Scientist: The target is a carrier domain-containing protein from Bradyrhizobium: MPPNTGQTLALVYGCLDEINDLRPPEEAIEKRPDVLLVGEGGSLDSLALTMLILNLERQASKMSGKEISLLDGRELEDNLARFATPAALAELVDEAVGA

The starting nanobody, numbered sequentially along its chain, is: QVQLQESGGGLVQTGGSLRLSCKASGRTFLKMVIAWSRQAPGKQREFVASIFVILGETYYSGSVKGRFTVSRDNAKETVYLQMNDLKPEDSAVYYCAAGVPVSYDFGPGVFEYWGRGTQVTVSS

Co-folded model of the target and the binder:
């Protein structure tokens, strides 16, 4: 596993905390690498997912000093798996920062 | 910067069908909410339908639900409005609008970008 994946996963969890602040405690998203965010049984609707992505881009940009885009336009049909879990999102962020 | 271009308007008979297209130029397509609104002469502009592009989730006004369908083609960065069973009351200029939701509060500023509109005329 890349050395910075743990840091990036913590970043994702921080962004999930903002979503959880808007939810009843019984509907809070568990902060686990494999919890399902998107897809059948996933806990995010379109609005929540869009806002998570925007916040994650902002935080990753601050951390890296680069302008980070996680939805740079080429491949959503194949990329929904990349958003499905916090672990997948962390990998996507690491990839975007490393590019 | 988002540019929106509607197409597909025209004249159609009652009961007919028409498909409108909204081409949304820009790198933020997947983050957008894209909506169709319409305005008939002498009336206020009214919401018709919308789509959150990221997951394709759609919403409809009561007046068009069951007759109109919004869809998207991500590769073409285009949103469509399929209008079936058209009625003279559907005659209007149809606009597409876009915004990026930056908060859970979808206030009036959500739709920053508007197209020029396309005329739909349904004859009796």
């Amino acid at each position: 596993m890349p050395p910075n994946t743990g840091q990036t996963l913590a970043l994702v969890y921080g962004c999930l905390d903002e979503i959880n602040d808007l939810r009843p405690p019984e509907e809070a998203i568990e902060k686990r690498p494999d919890v399902l965010l998107v897809g059948e049984g996933g806990s995010l609707d379109s609005l929540a997912l869009t806002m998570l992505i925007l916040n994650l881009e902002r935080q990753a940009s601050k951390m890296s000093g680069k302008e980070i885009s996680l939805l740079d336009g080429r491949e959503l049909e194949d990329n929904l798996a990349r958003f499905a879990t916090p672990a997948a999102l962390a990998e996507l962020v690491d990839e975007a920062v490393g590019a | 910067q988002v540019q929106l271009q509607e197409s597909g308007g025209g004249l159609v008979q009652t009961g007919g069908s028409l498909r409108l297209s909204c081409k949304a130029s820009g790198r933020t397509f997947l983050k957008m909410v894209i909506a169709w609104s319409r305005q008939a002469p002498g009336k206020q502009r009214e919401f018709v339908a919308s789509i959150f592009v990221i997951l394709g989730e759609t919403y409809y006004s009561g007046s068009v639900k069951g007759r109109f369908t919004v869809s998207r083609d991500n590769a073409k960065e285009t949103v469509y409005l399929q209008m079936n069973d058209l009625k003279p009351e559907d005659s209007a200029v149809y606009y597409c609008a876009a915004g990026v939701p930056v908060s859970y509060d979808f206030g009036p500023g959500v739709f920053e970008y508007w197209g020029r509109g396309t005329q739909v005329t349904v004859s009796s």

Everything said here about structures and binding comes from computed predictions, not measurements.

How does F52L/Y104W/F106D fare?

Colleague: It ranks far lower than the starting design, which remains our template, the best design so far. The binder's Phe52 in CDR2 and Tyr104 and Phe106 in CDR3 all lie against target Leu47. Phe52 also meets target Ser46, and Tyr104 reaches target Leu22 and Met51. The mutant has no reliable pose. Reshaping this aromatic cluster and adding a charge may spoil its fit around Leu47.

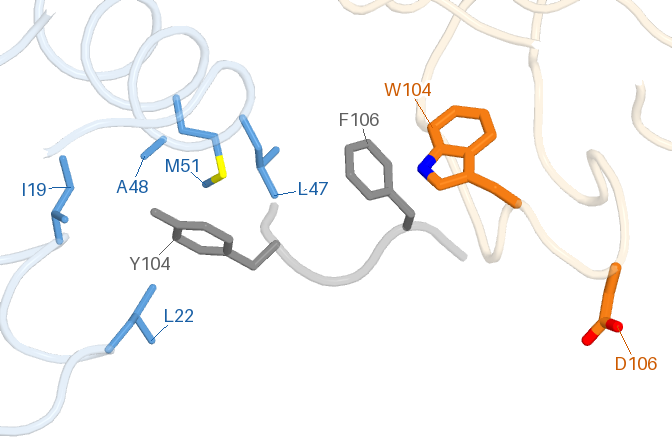
Y104W and F106D are overlaid on the template's pose, with old side chains gray, new ones orange, and target residues including Leu22, Leu47 and Met51 blue. Only one of the repeated predictions is pictured each time, with dashes for its possible hydrogen bonds; the discussion ignores those that don't recur across predictions.

Scientist: What about L30V/L55M?

Colleague: The ranking is essentially unchanged, so the template stays. In CDR1, Val30 touches target Leu71 as leucine does. In CDR2, Met55 keeps leucine's contacts with target Ser46 and Leu49 and adds Asp45. Elsewhere, binder Glu57 loses its packing against target Ser46 and its hydrogen bond to that backbone, while binder Phe106 leaves target Leu47. These hydrophobic swaps seem tolerated together.

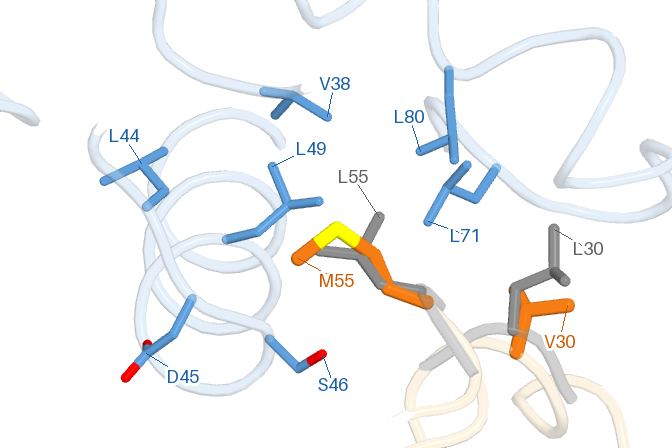
L55M and L30V appear with target Asp45, Ser46, Leu49 and Leu71.

Scientist: And S103Y/Y104W, in CDR3?

Colleague: That is a large predicted loss. The template's Ser103 only grazes target Leu47 and Met51, which neighbouring Tyr104 already covers. Two enlarged side chains may crowd this spot, though the mutant's placement is too uncertain to show it.

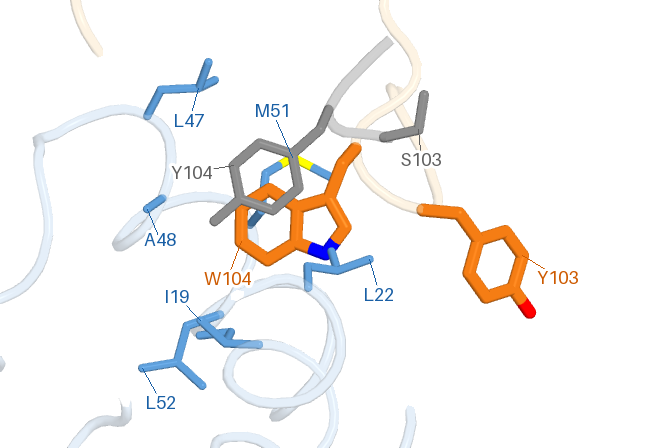
Y104W and S103Y are shown with target Leu22, Leu47 and Met51.

Scientist: What does F52N/I54Q do?

Colleague: It ranks far lower. In the template's CDR2, Phe52 and Ile54 cover target Ser46, Leu47 and Leu49 on a helix. The mutant finds no convincing pose, plausibly because polar amides are poor partners for leucines and costly to remove from water.

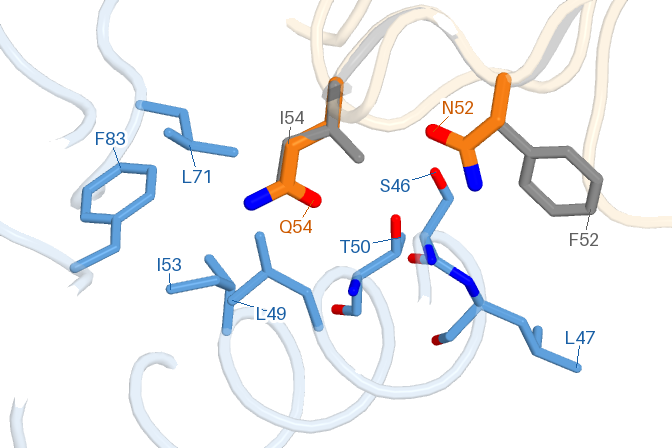
I54Q and F52N are laid onto the template's pose near target Ser46, Leu47 and Leu49.

Scientist: How about E57K/F106L?

Colleague: This mutant ranks lower. The binder's Glu57, in CDR2, hydrogen bonds to both the side chain and backbone of target Ser46. Lysine cannot accept hydrogen bonds as a carboxylate does, and leucine at binder position 106 offers target Leu47 less surface. Either could matter, as the new contacts are uncertain.

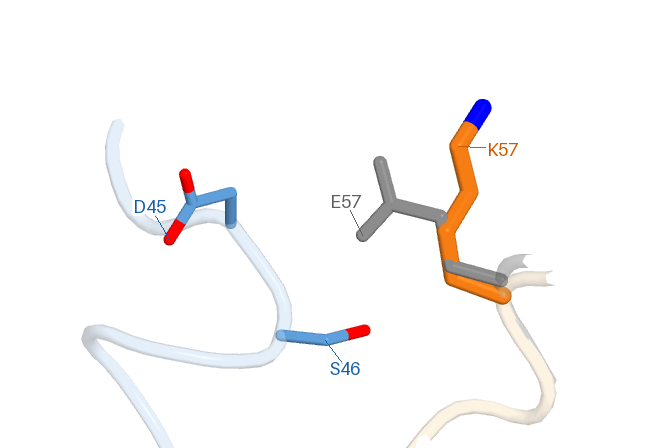
E57K is drawn beside target Asp45 and Ser46.

Scientist: Where does F52W/L55K land?

Colleague: Far lower than the template, with no dependable pose. Tryptophan may be too bulky where binder Phe52 meets target Ser46 and Leu47, and lysine brings a charge where binder Leu55 rests on target Leu49. Their effects cannot be separated.

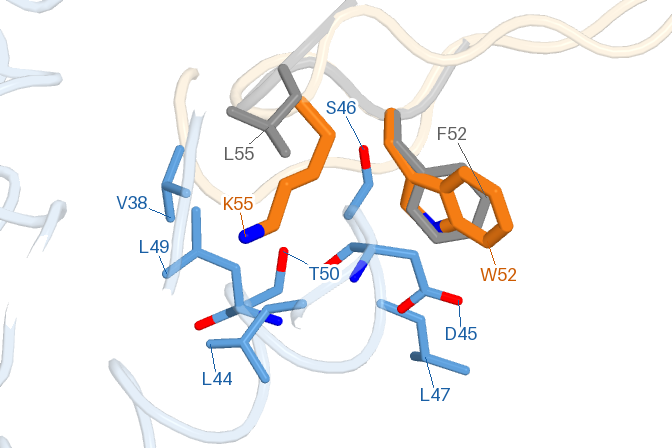
L55K and F52W are superimposed on the template's pose by target Ser46, Leu47 and Leu49.

Scientist: What happens with L55S/P101I/Y104F?

Colleague: A large loss is predicted, and the docking is unresolved. The template's Pro101, in CDR3, sits against target Leu47 and Thr50, and replacing it may loosen the loop. The binder also gives up Leu55's hydrophobic bulk beside target Leu49, along with Tyr104's hydroxyl.

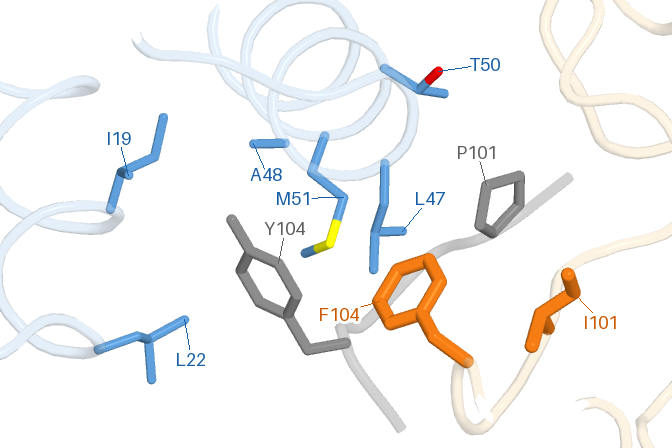
Y104F and P101I are overlaid on the template's pose with target Leu22, Leu47, Thr50 and Met51.

Scientist: And R27F/Y104S/F106S?

Colleague: It ranks far lower and cannot be placed reliably. Binder Arg27, in CDR1, has no consistent target contact in the template. The likelier cause is in CDR3, where two small polar serines replace the rings covering target Leu47.

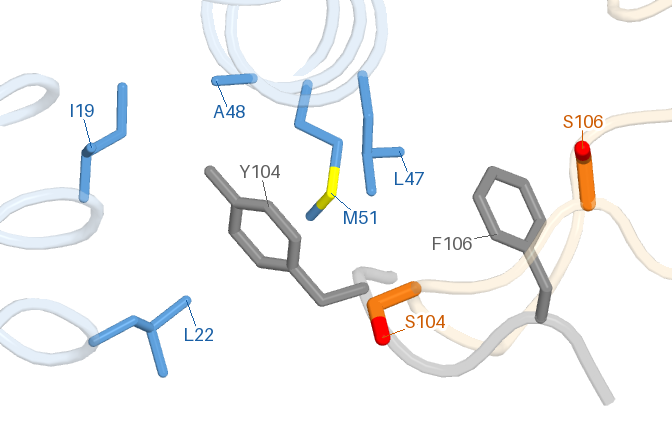
Y104S and F106S are placed on the template's pose near target Leu22, Leu47 and Met51.

Scientist: What comes of L55I/Y104E?

Colleague: Another large predicted loss, without a trustworthy pose. Isoleucine keeps binder position 55 hydrophobic but changes its branching beside target Ser46 and Leu49. Glutamate puts a charge where binder Tyr104 meets target Leu22, Leu47 and Met51, which looks the harsher mismatch.

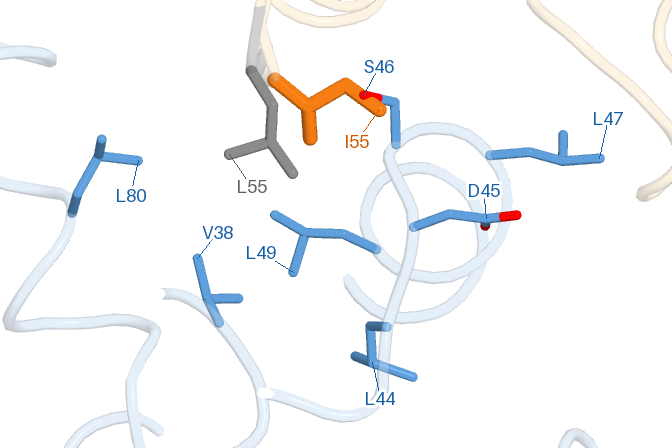
L55I is laid onto the template's pose beside target Asp45, Ser46 and Leu49.

Scientist: How does K31Y/L55G compare?

Colleague: It ranks lower. The template's Lys31, in CDR1, lies along target Leu54 and Leu71 and forms a salt bridge with the target's Glu57. Tyrosine cannot keep that charge pair, and glycine removes the binder's side chain beside target Leu49. With no clear pose, neither mutation can be singled out.

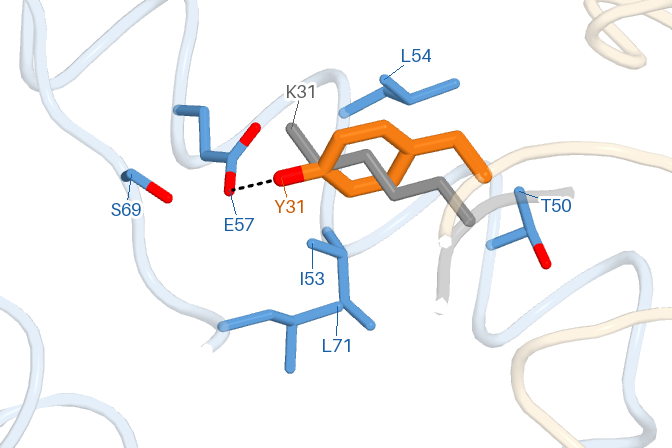
K31Y is shown among target Leu54, Glu57 and Leu71.

Scientist: What about L30M/E57Q?

Colleague: The predicted loss is large, and the binding geometry is uncertain. Methionine preserves the hydrophobic character of binder Leu30, which touches target Leu71. Glutamine neutralizes the binder carboxylate that bonds to target Ser46, so an acid may be preferred there.

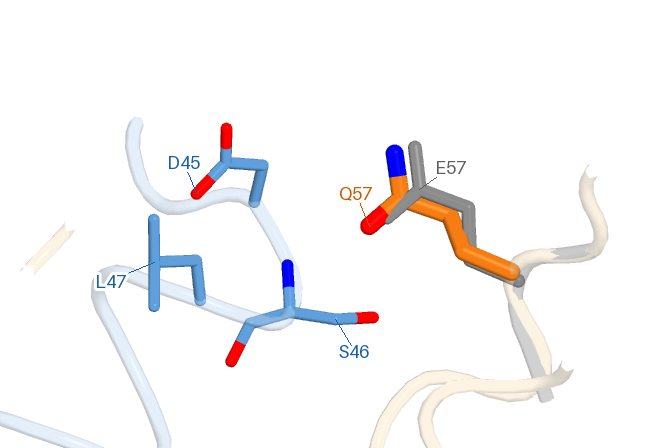
E57Q is superimposed on the template's pose near target Asp45, Ser46 and Leu47.

Scientist: And E57D/V100L/V102R?

Colleague: This ranks higher and becomes the template, carrying all three mutations forward. Binder Asp57 keeps a hydrogen bond to target Ser46, though not glutamate's backbone bond or packing. In CDR3, Leu100 meets target Leu54 as valine does, and Arg102 skims target Leu47 where valine skims Met51. Binder Tyr104 gains a hydrogen bond to target Asp45, while Phe106 loses contact with target Leu47. The shorter acid may let the loops settle differently, but no single mutation can take the credit.

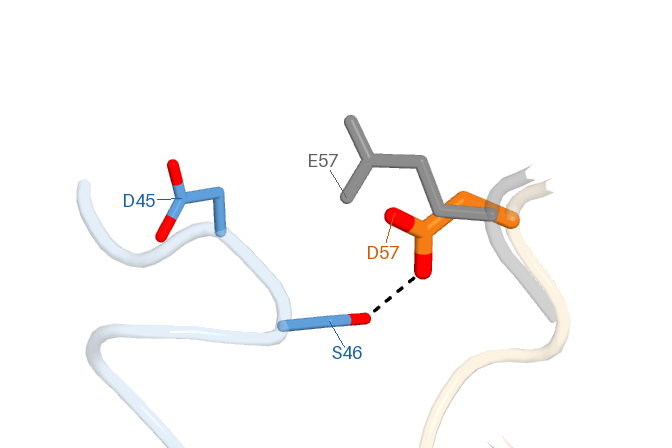
E57D appears next to target Asp45 and Ser46.

Scientist: What does M32L/I54L do to that template?

Colleague: It ranks about level and is not kept. Binder position 32, in CDR1, makes no lasting target contact with either side chain. Ile54 in this template touches target Ser46, Leu49 and Leu76, whereas leucine touches Leu49, Thr50 and Leu71, apparently an even trade. A salt bridge from binder Arg27 to target Glu67 also disappears.

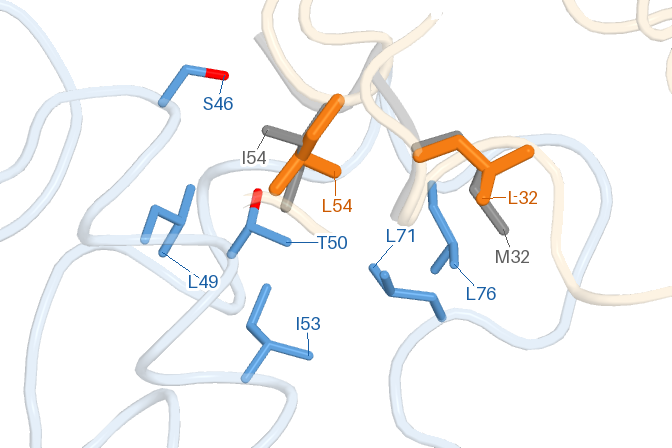
I54L and M32L are drawn with target Leu49, Thr50, Leu71 and Leu76.

Scientist: How does F52T/V53L/Y104Q fare?

Colleague: It ranks far lower, with no settled pose. Binder Val53 has no regular contact to lose, but Phe52 and Tyr104 both cover target Leu47, and Tyr104 bonds to target Asp45. Smaller polar residues probably cannot replace those rings.

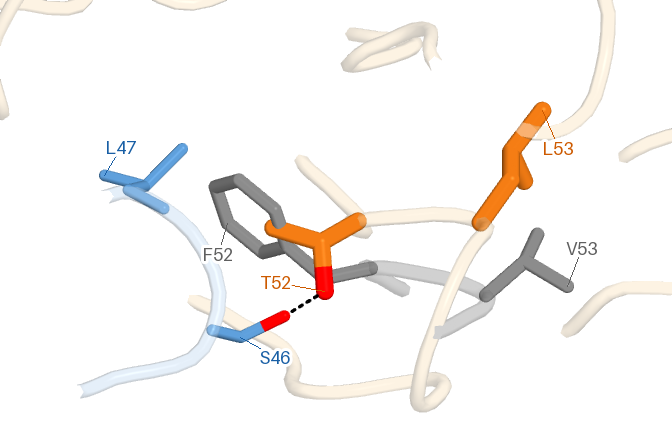
F52T and V53L are shown by target Ser46 and Leu47.

Scientist: What about K31Y/L100R/D105S?

Colleague: That gives a large predicted loss. Binder Tyr31 trades lysine's salt bridge for hydrogen bonds to target Glu57 and the Leu71 backbone, and lies against both residues plus Ile53 and Leu54. Binder Arg100 still meets target Leu54, and position 105 in CDR3 has no stable contact before or after. These contacts do not explain the loss, although arginine's charge beside a leucine could be costly.

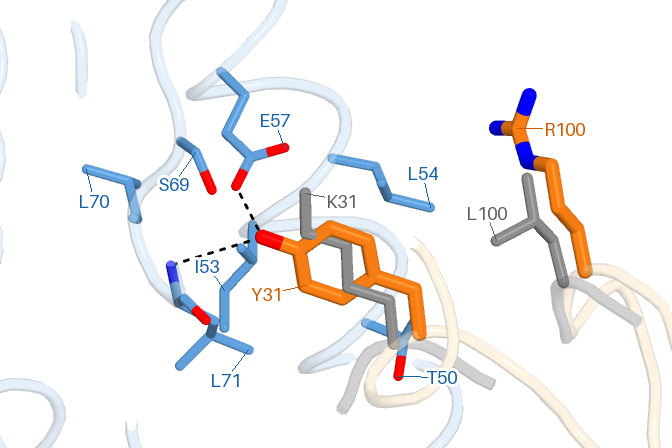
K31Y and L100R appear with target Ile53, Leu54, Glu57 and Leu71.

Scientist: And L55W/D57Y?

Colleague: The mutant ranks far lower and has no credible placement. Binder Leu55 fits against target Ser46 and Leu49, and Asp57 bonds to that serine. Two large aromatics may overfill this space while removing the acid.

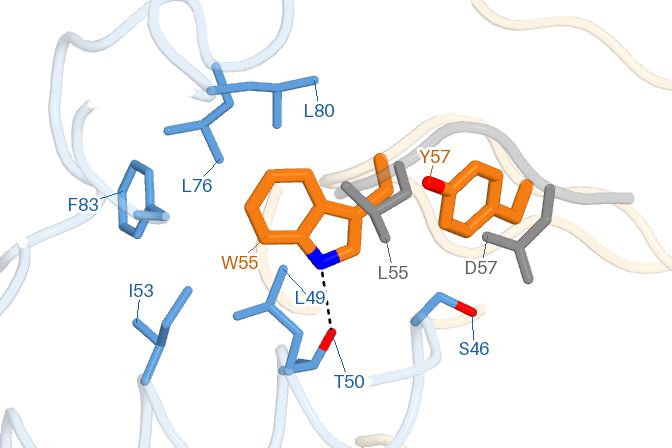
L55W and D57Y are drawn with target Ser46, Leu49 and Leu80.

Scientist: Where does K31R/F52L/Y104I come out?

Colleague: Far lower too, with its pose in doubt. Arginine could in principle keep the salt bridge to target Glu57. The other mutations remove two rings from target Leu47 and the hydroxyl that can bond to target Asp45, suggesting that hydrophobicity alone is insufficient there.

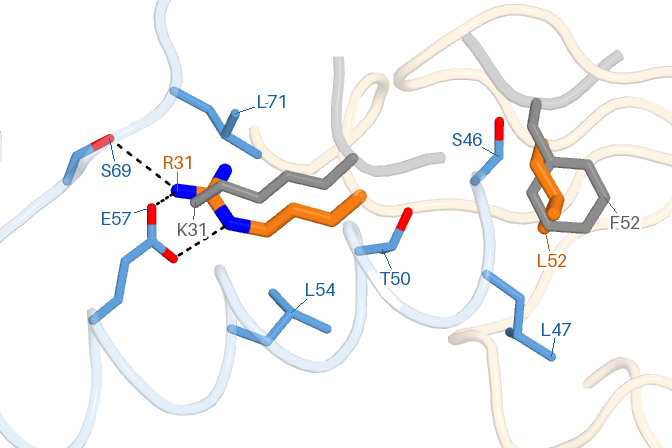
K31R and F52L are shown with target Ser46, Leu47, Glu57 and Leu71.

Scientist: What happens with F52V/P101Q?

Colleague: It is a predicted loss. Binder Val52 still touches target Ser46 but no longer reaches Leu47. Gln101 merely brushes target Leu47 and Met51, where proline sits against Leu47 and Thr50. Binder Leu55 and Asp57 add hydrogen bonds to target Ser46, but these apparently fail to make up for the lost packing.

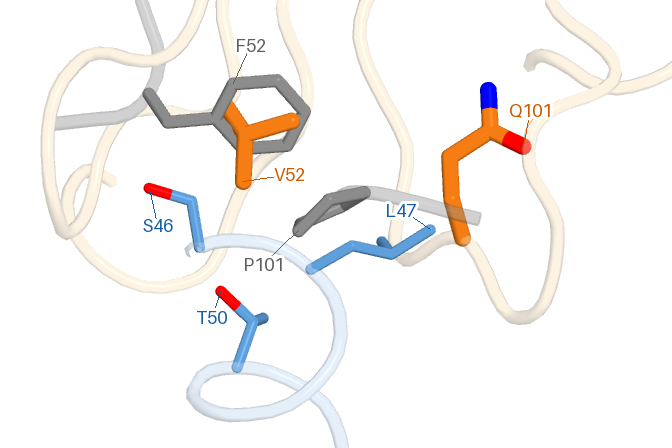
F52V and P101Q appear beside target Ser46, Leu47 and Thr50.

Scientist: How about L30G/K31F?

Colleague: That brings a large predicted gain, and both mutations are kept. Binder Phe31 gives up the salt bridge but spreads across target Thr50, Ile53, Leu54, Glu57 and Leu71, a largely nonpolar patch that seems to suit a ring. Gly30 only grazes target Leu71 and Gly73, where leucine rests on Leu71. Binder Phe29 now meets target Gly73, and Leu55 adds target Asp45 and Leu80. Glycine may give CDR1 the freedom to seat the ring, but the two effects are not isolated.

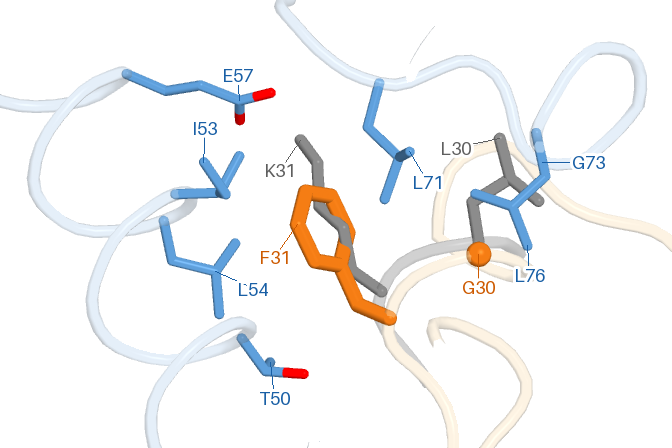
K31F and L30G are shown with target Thr50, Ile53, Leu54, Glu57, Leu71 and Gly73.

Scientist: Which design is best overall?

Colleague: The one carrying L30G/K31F/E57D/V100L/V102R. It ranks far higher than the start and has a confidently predicted interface: QVQLQESGGGLVQTGGSLRLSCKASGRTFGFMVIAWSRQAPGKQREFVASIFVILGDTYYSGSVKGRFTVSRDNAKETVYLQMNDLKPEDSAVYYCAAGLPRSYDFGPGVFEYWGRGTQVTVSS

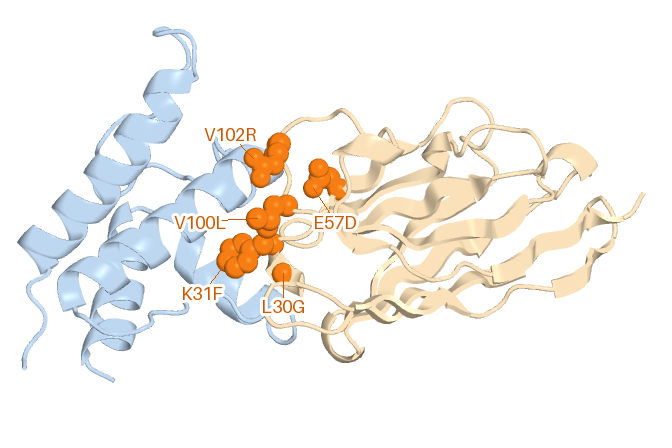
The final complex shows the target in pale blue and the binder in pale orange, with side chains that differ from the start as orange spheres.

Scientist: So what does this target want from a binder?

Colleague: The predictions favor hydrophobic cover over the target's helical stretch from Ser46 to Glu57 and nearby Leu71, with a few polar anchors. In CDR1, they favor Phe31 together with Gly30, putting a ring against target Ile53, Leu54 and Leu71. In CDR2, they favor Phe52 beside target Ser46, medium-sized hydrophobic residues at 54 and 55 against target Leu49, and an acid at 57 bonding to target Ser46. In CDR3, they favor Pro101 against target Leu47 and Thr50, and Tyr104 covering target Leu47 while bonding to Asp45.

Every mutant replacing binder Phe52, Pro101 or Tyr104 ranks lower, as does every one removing the acid at 57 or making 55 tiny, charged or very bulky. Those mutations always come with others, so their individual costs are inferred. Still, the predictions favor avoiding them, and keeping well-fitted nonpolar packing over adding hydrogen bonds at its expense.